# Substitutions in a minibinder against a bacterial guanylate cyclase domain-containing protein

The target was a guanylate cyclase domain-containing protein from Bacteria.

Target sequence: MTSMNEDIAKNIVFDKLLGENSIPVRLRTKSSFSMGEIKILYHALDFLIDFYQEKTEIPKKLALVFVDVYGAFSFREGMYDKKMLNELEDIGIELQDKATQLLS

Starting binder sequence: SERQYQIDRIEGLLERLPADPAAYLRRDLEVVAAQSDAAASIAALQSFAEDVERIFPDGDPDAEDLIIYIAVFIQQLKAQ

Predicted complex (target, then binder):
Amino acid sequence: MTSMNEDIAKNIVFDKLLGENSIPVRLRTKSSFSMGEIKILYHALDFLIDFYQEKTEIPKKLALVFVDVYGAFSFREGMYDKKMLNELEDIGIELQDKATQLLS
Amino acid sequence: SERQYQIDRIEGLLERLPADPAAYLRRDLEVVAAQSDAAASIAALQSFAEDVERIFPDGDPDAEDLIIYIAVFIQQLKAQ
């Protein structure tokens, strides 16, 4: 069965937010990412929020992902066009909300 | 087999799309099915997901489900 599970969801989050090919790194090196990747990331995080809802512990590596997630999607005016800057800020806000839900 | 099961599930998701996009994307699925190792399969699946996004740039619930299934399949192959 190929349904989402905790290991798959964590690895999606790690791939998209942590490491050399993550979206934050790609934003800083002006490499592309897609909104499809963001949607996959949101689905993985929503799964983890539900999975950890009644648990008092989470993996440290998963918590590490959120240490600077808002800042990872914040850029100075002029680094991207205004529409892209707004989309990036919205992504950062949404990820911060999901982190709050996951860690609560 | 687990691989054939995943391919069959993706084929089912293609049937939910309009006929012309489904026919185009079936070629991507055939490329995936032709691979015999994980790295080649992952590359084919990544290309497949890119094609789905190109064909459905404004999104579509069925296309979104397909992209999610592709992502799950990629992670399973990475775990092998």

All structures and effects described here were computed, so each outcome reflects a predicted interface and no measurement.

## L66V and I68A

Together, L66->V and I68->A in binder helix 4 had a strongly negative predicted effect, and the starting design remained the parent. Binder I68 had rested against target H43, whereas L66 had no stable target contact. The variant could not be placed reliably on the target. Shortening the contacting residue was the more obvious suspect, but the pair did not separate the causes.

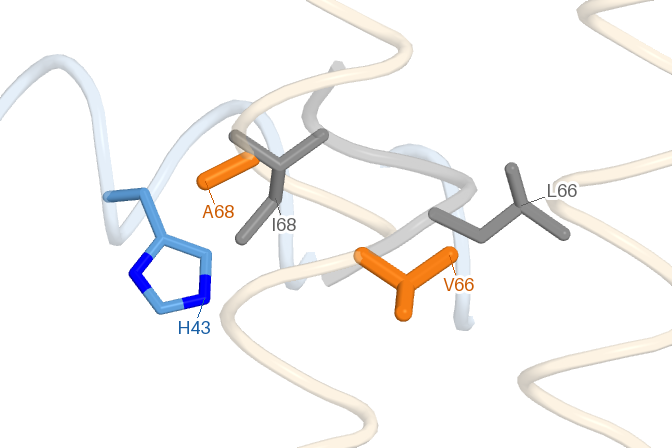
Binder I68->A and L66->V with target H43, showing old side chains in gray, new ones in orange and target residues in blue. Each close-up shows one of several predicted models, with close polar atoms joined by dashes; the text follows the consensus of the predictions, so the two can differ.

## E64D

The predicted effect of E64->D in helix 4 was positive. Glutamate had only packed against target K39, while aspartate also formed a salt bridge with it. Being one methylene shorter probably placed the carboxylate better for the lysine. Binder V72 also gained contact with target M4, and this variant became the parent.

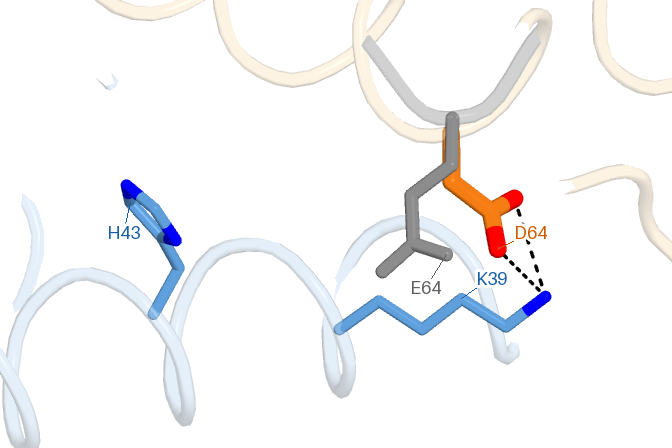
Binder E64->D with target K39 and H43.

## E53Q

E53->Q in helix 3 had a negative predicted effect and was dropped. Glutamine preserved the hydrogen bond to target S34, although binder V72 lost contact with target M4. Since glutamine resembles glutamate in size but is neutral, a charged acceptor may have suited the serine hydroxyl better.

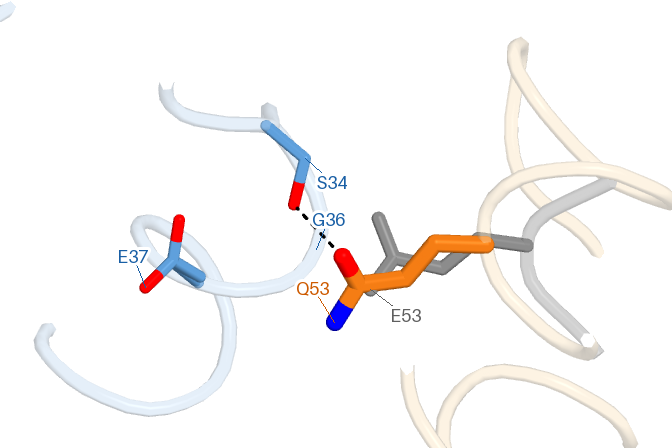
Binder E53->Q with target S34, G36 and E37.

## D64Q

For D64->Q, the predicted effect was strongly negative. A neutral amide could not replace the salt bridge to target K39, and no dependable binding arrangement emerged. Both acidic residues had supported an interface here, which suggested that charge mattered. The parent kept D64.

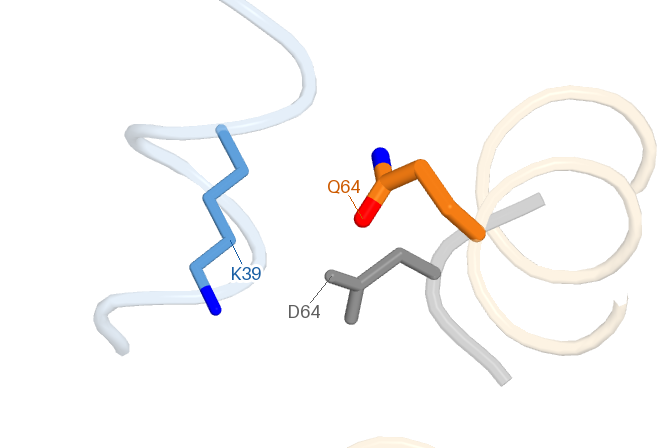
Binder D64->Q with target K39.

## Q76E

Q76->E in helix 4 was essentially neutral in its predicted effect and was not adopted. Both side chains lay against target I8, and glutamate added a hydrogen bond to target T2. An extra hydrogen bond need not help, because polar groups give up interactions with water to form it.

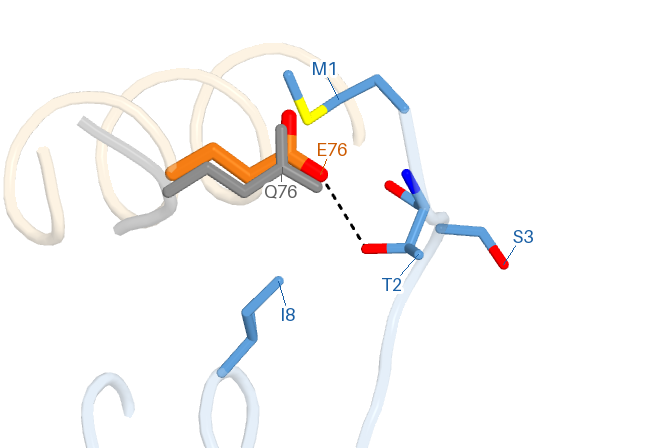
Binder Q76->E with target M1, T2, S3 and I8.

## I68F

A large negative predicted effect followed I68->F, leaving the parent unchanged. Isoleucine had packed against target H43, but with phenylalanine the binder's placement became uncertain. Hydrophobicity alone seemed insufficient, perhaps because the broad, rigid ring did not fit the available space.

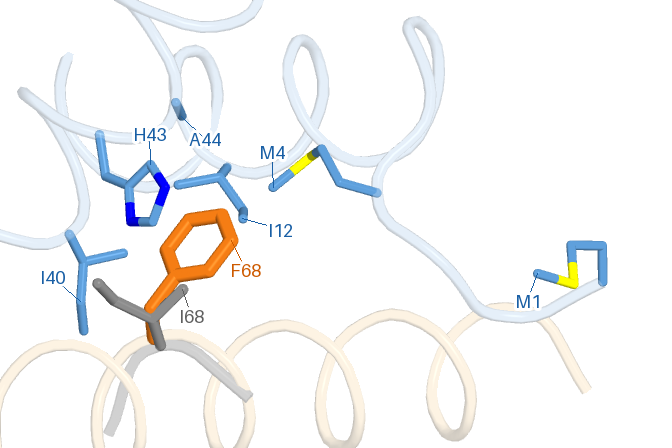
Binder I68->F with target residues including I12, I40 and H43.

## E53G

E53->G was strongly negative in its predicted effect and was discarded. It removed the side chain that had hydrogen-bonded to target S34, and no reliable complex was modelled. Glycine also tends to destabilize helices, so a less stable helix 3 could have contributed.

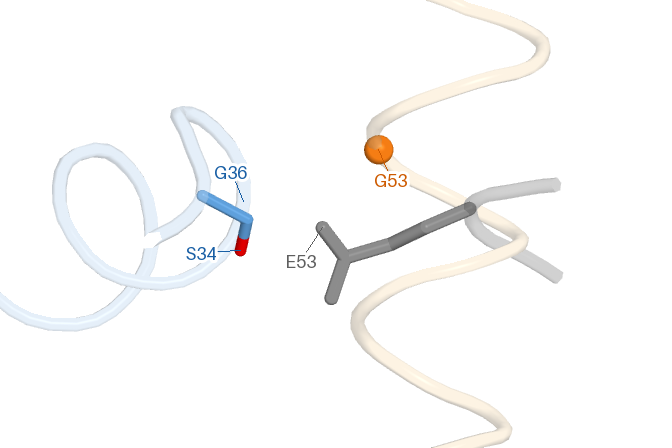
Binder E53->G with target S34 and G36.

## K78R

With K78->R, near the end of helix 4, the predicted effect was negative. Both residues formed a salt bridge with target D15, so the contacts did not explain the difference. Arginine's broader charged group may have fitted less comfortably. Lysine stayed in the parent.

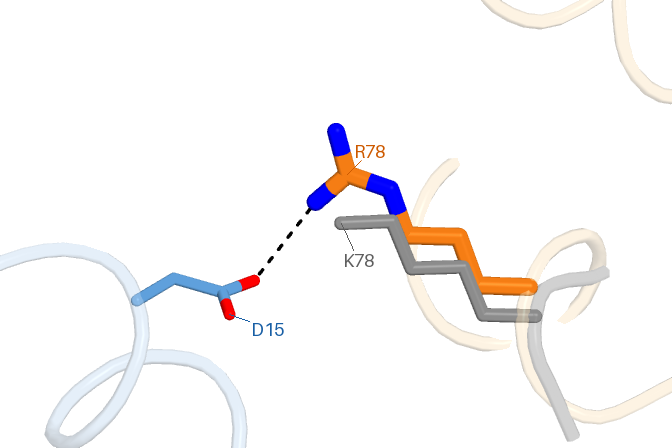
Binder K78->R with target D15.

## E53R

The charge reversal E53->R had a strongly negative predicted effect and was not retained. Glutamate had hydrogen-bonded to target S34, whereas the arginine variant had no convincing position on the target. Alongside glutamine and glycine, this pointed to a preference for an acidic hydrogen-bond acceptor.

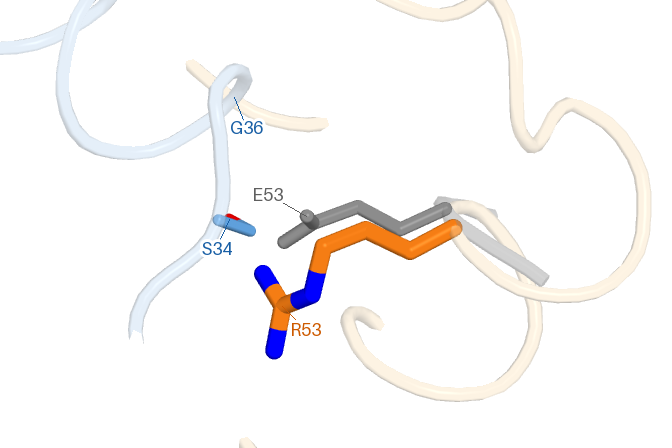
Binder E53->R with target S34 and G36.

## Y69L and V72S

Combining Y69->L and V72->S in helix 4 gave a negative predicted effect, so neither was kept. Binder Y69 had hydrogen-bonded to target T2, while leucine only grazed target S3. Binder V72 had packed against target S3, M4 and I8, but serine retained only S3. A new hydrogen bond from binder R9 to target S3 apparently did not compensate. Either the missing tyrosine hydroxyl or the lost nonpolar packing could have been responsible.

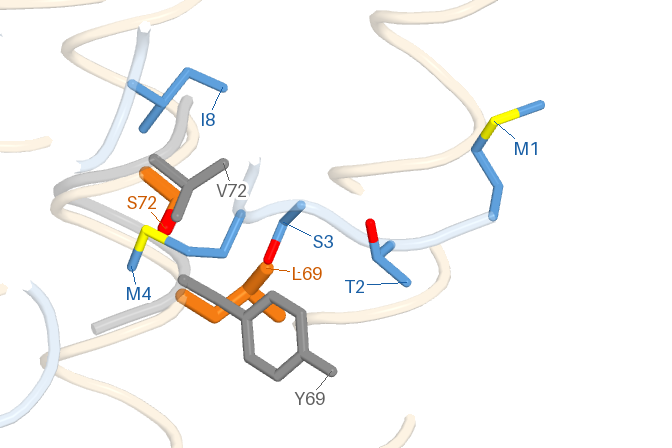
Binder V72->S and Y69->L with target M1, T2, S3, M4 and I8.

## A79M

A79->M, at the end of helix 4, produced a positive predicted effect. Alanine had made no consistent target contact, whereas methionine lightly touched target D7, I8 and N11. Its long, flexible side chain probably extended the interface over surface that a methyl group could not reach. The new parent carried D64 and M79.

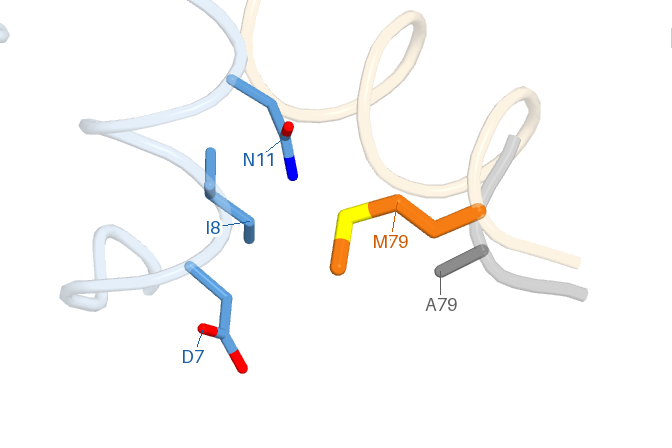
Binder A79->M with target D7, I8 and N11.

## Y69F and K78L

The predicted effect of Y69->F with K78->L was strongly negative, and the parent stood. Binder Y69 had only brushed target S3, while binder K78 had formed the salt bridge to target D15. The variant yielded no trustworthy arrangement of the chains. Losing the charge pair was a plausible cause, though the tyrosine substitution could also have mattered.

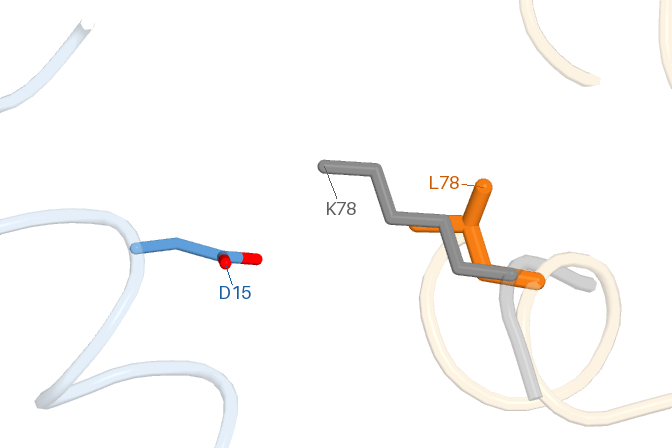
Binder K78->L with target D15.

## E53D and Q76H

E53->D and Q76->H together had a negative predicted effect and were set aside. Aspartate kept the hydrogen bond to target S34 but lost one that glutamate made to the target G36 backbone in this parent. Histidine maintained packing against target I8, while binder V72 lost target M4. Aspartate may have been too short to reach both partners, although its effect was not isolated.

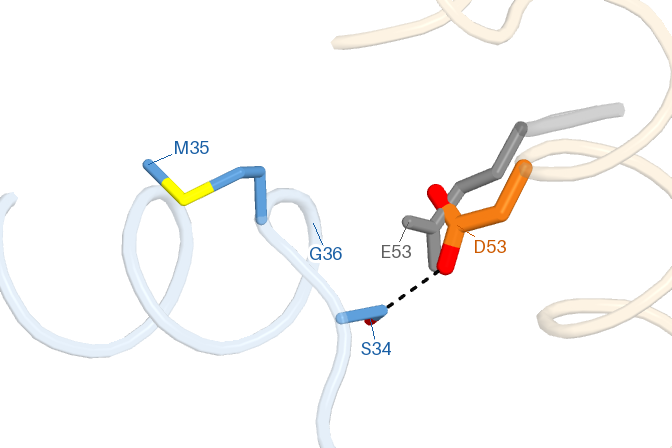
Binder E53->D with target S34, M35 and G36.

## K78V

For K78->V, the predicted effect was negative, so lysine remained. Valine gave up the salt bridge to target D15 and found no lasting contact in its place. The binder shifted, bringing its E2 against target M1 and T2 and separating its Q76 from target I8. The new contacts appeared insufficient to offset those lost along helix 4.

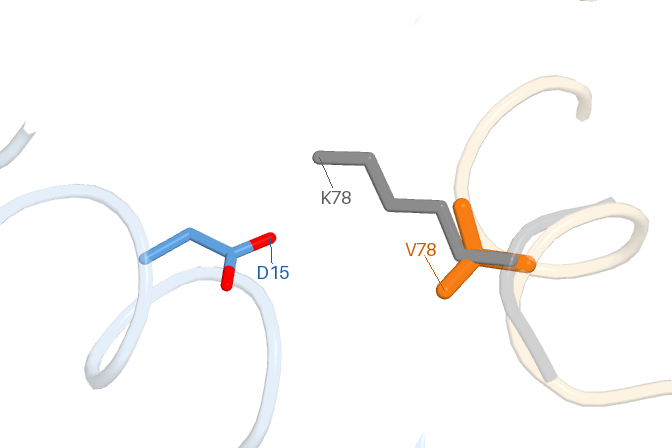
Binder K78->V with target D15.

## I68S

I68->S brought a large negative predicted effect and was rejected. In this parent, isoleucine packed against target I40 and H43; with small, polar serine, the complex could not be modelled with confidence. Since phenylalanine had also fared poorly, the site seemed to favor a medium-sized aliphatic side chain.

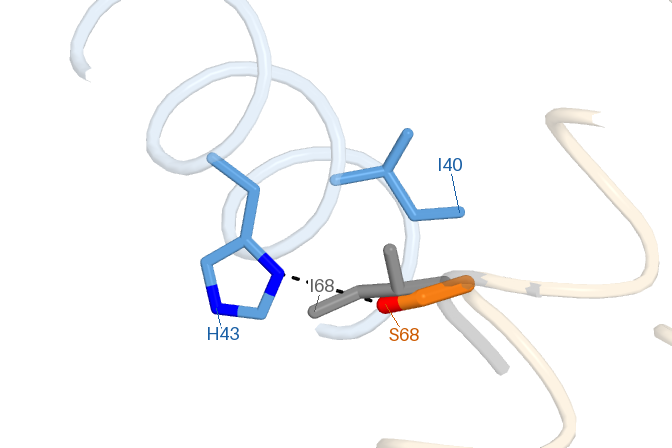
Binder I68->S with target I40 and H43.

## I67L and Q76I

The helix 4 pair I67->L and Q76->I had a positive predicted effect, and both entered the parent. Binder position 67 still packed against target I40 and position 76 against target I8, while binder V72 lost contact with target S3. The contact partners alone did not explain the gain. Leucine's different branching or isoleucine's nonpolar surface may have improved the fit, but neither could be credited separately.

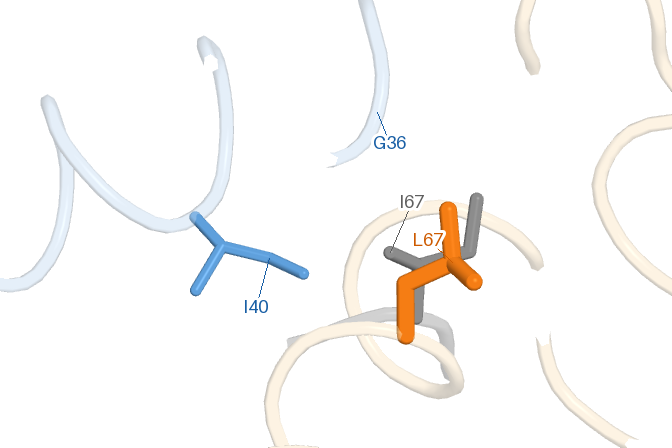
Binder I67->L with target G36 and I40.

## Y69E

The predicted effect of Y69->E was positive, and the substitution was carried forward. Tyrosine had made only glancing contact with target M1, and glutamate had no persistent target partner. Meanwhile, binder E2 in helix 1 gained packing against target M1 and hydrogen bonds to the backbone of target M1 and T2. The benefit may therefore have been indirect, letting the target's N terminus settle against helix 1.

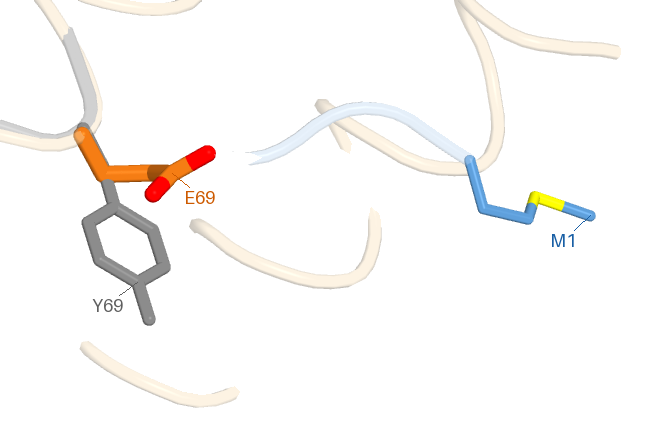
Binder Y69->E with target M1.

## E53W and I76S

Pairing E53->W with I76->S gave a strongly negative predicted effect, and the parent was retained. Tryptophan exchanged hydrogen bonds to target S34 and G36 for packing against target M35, G36 and K39. Serine only skimmed target T2, where isoleucine had packed against both T2 and I8. Binder V72 gained contacts, but binder E2 and M79 lost some packing. Both the lost hydrogen bonds and the reduced nonpolar contact could have contributed.

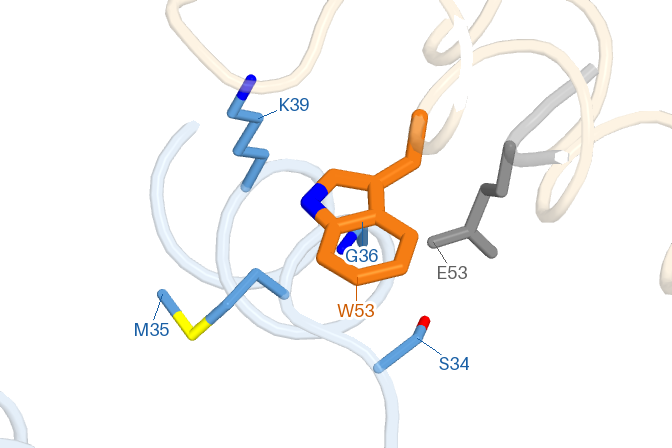
Binder E53->W with target S34, M35, G36 and K39.

## Q75W and M79R

Q75->W and M79->R in helix 4 were strongly negative in their joint predicted effect, and neither was kept. Tryptophan packed against target N11, I12 and D15, but lacked glutamine's contact with I8 and hydrogen bond to D15. Arginine traded methionine's packing against target D7, I8 and N11 for a salt bridge to D7. Binder E2 lost contacts with the target's N terminus as binder Q6 and R9 gained others. The new interactions seemingly could not replace the old, though the cost could not be assigned to either substitution.

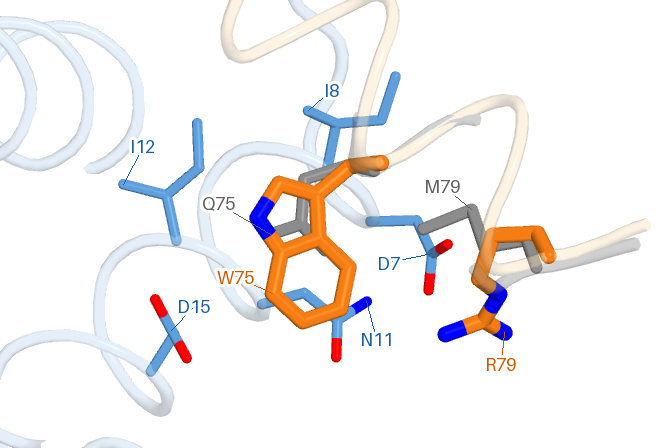
Binder Q75->W and M79->R with target D7, I8, N11, I12 and D15.

## The resulting design

The best design carried E64->D, I67->L, Y69->E, Q76->I and A79->M. Their combined predicted effect relative to the start was strongly positive, and the interface was modelled with confidence.

Final binder sequence: SERQYQIDRIEGLLERLPADPAAYLRRDLEVVAAQSDAAASIAALQSFAEDVERIFPDGDPDADDLLIEIAVFIQILKMQ

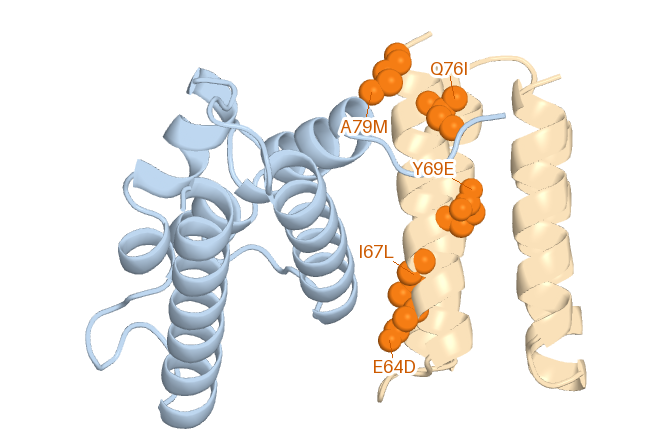
The whole final complex, with the target in pale blue, the binder in pale orange and side chains that differ from the start as orange spheres.

## What the predictions favored

The predictions favored an aliphatic face on binder helix 4. Binder L67 and A71 met target I40, binder I68 met target H43, and binder V72, I76 and M79 gathered around target I8. Position 68 appeared especially selective for size and shape, while position 79 benefited from methionine's reach.

Polar contacts flanked this packing. The preferred binder residues were a short acid at 64 for target K39, glutamate at 53 for target S34 and the G36 backbone, and lysine at 78 for target D15, which also hydrogen-bonded to binder Q75. Glutamate at binder position 69 was favored without a direct contact, while helix 1 engaged the target's N terminus through binder E2, Y5 and Q6.

The predictions argued against removing the binder's charges at 53, 64 or 78, and against aromatic or small polar residues at 68. Serine at 72 or 76, tryptophan at 75 and arginine at 79 also warranted caution, although each appeared only alongside another substitution.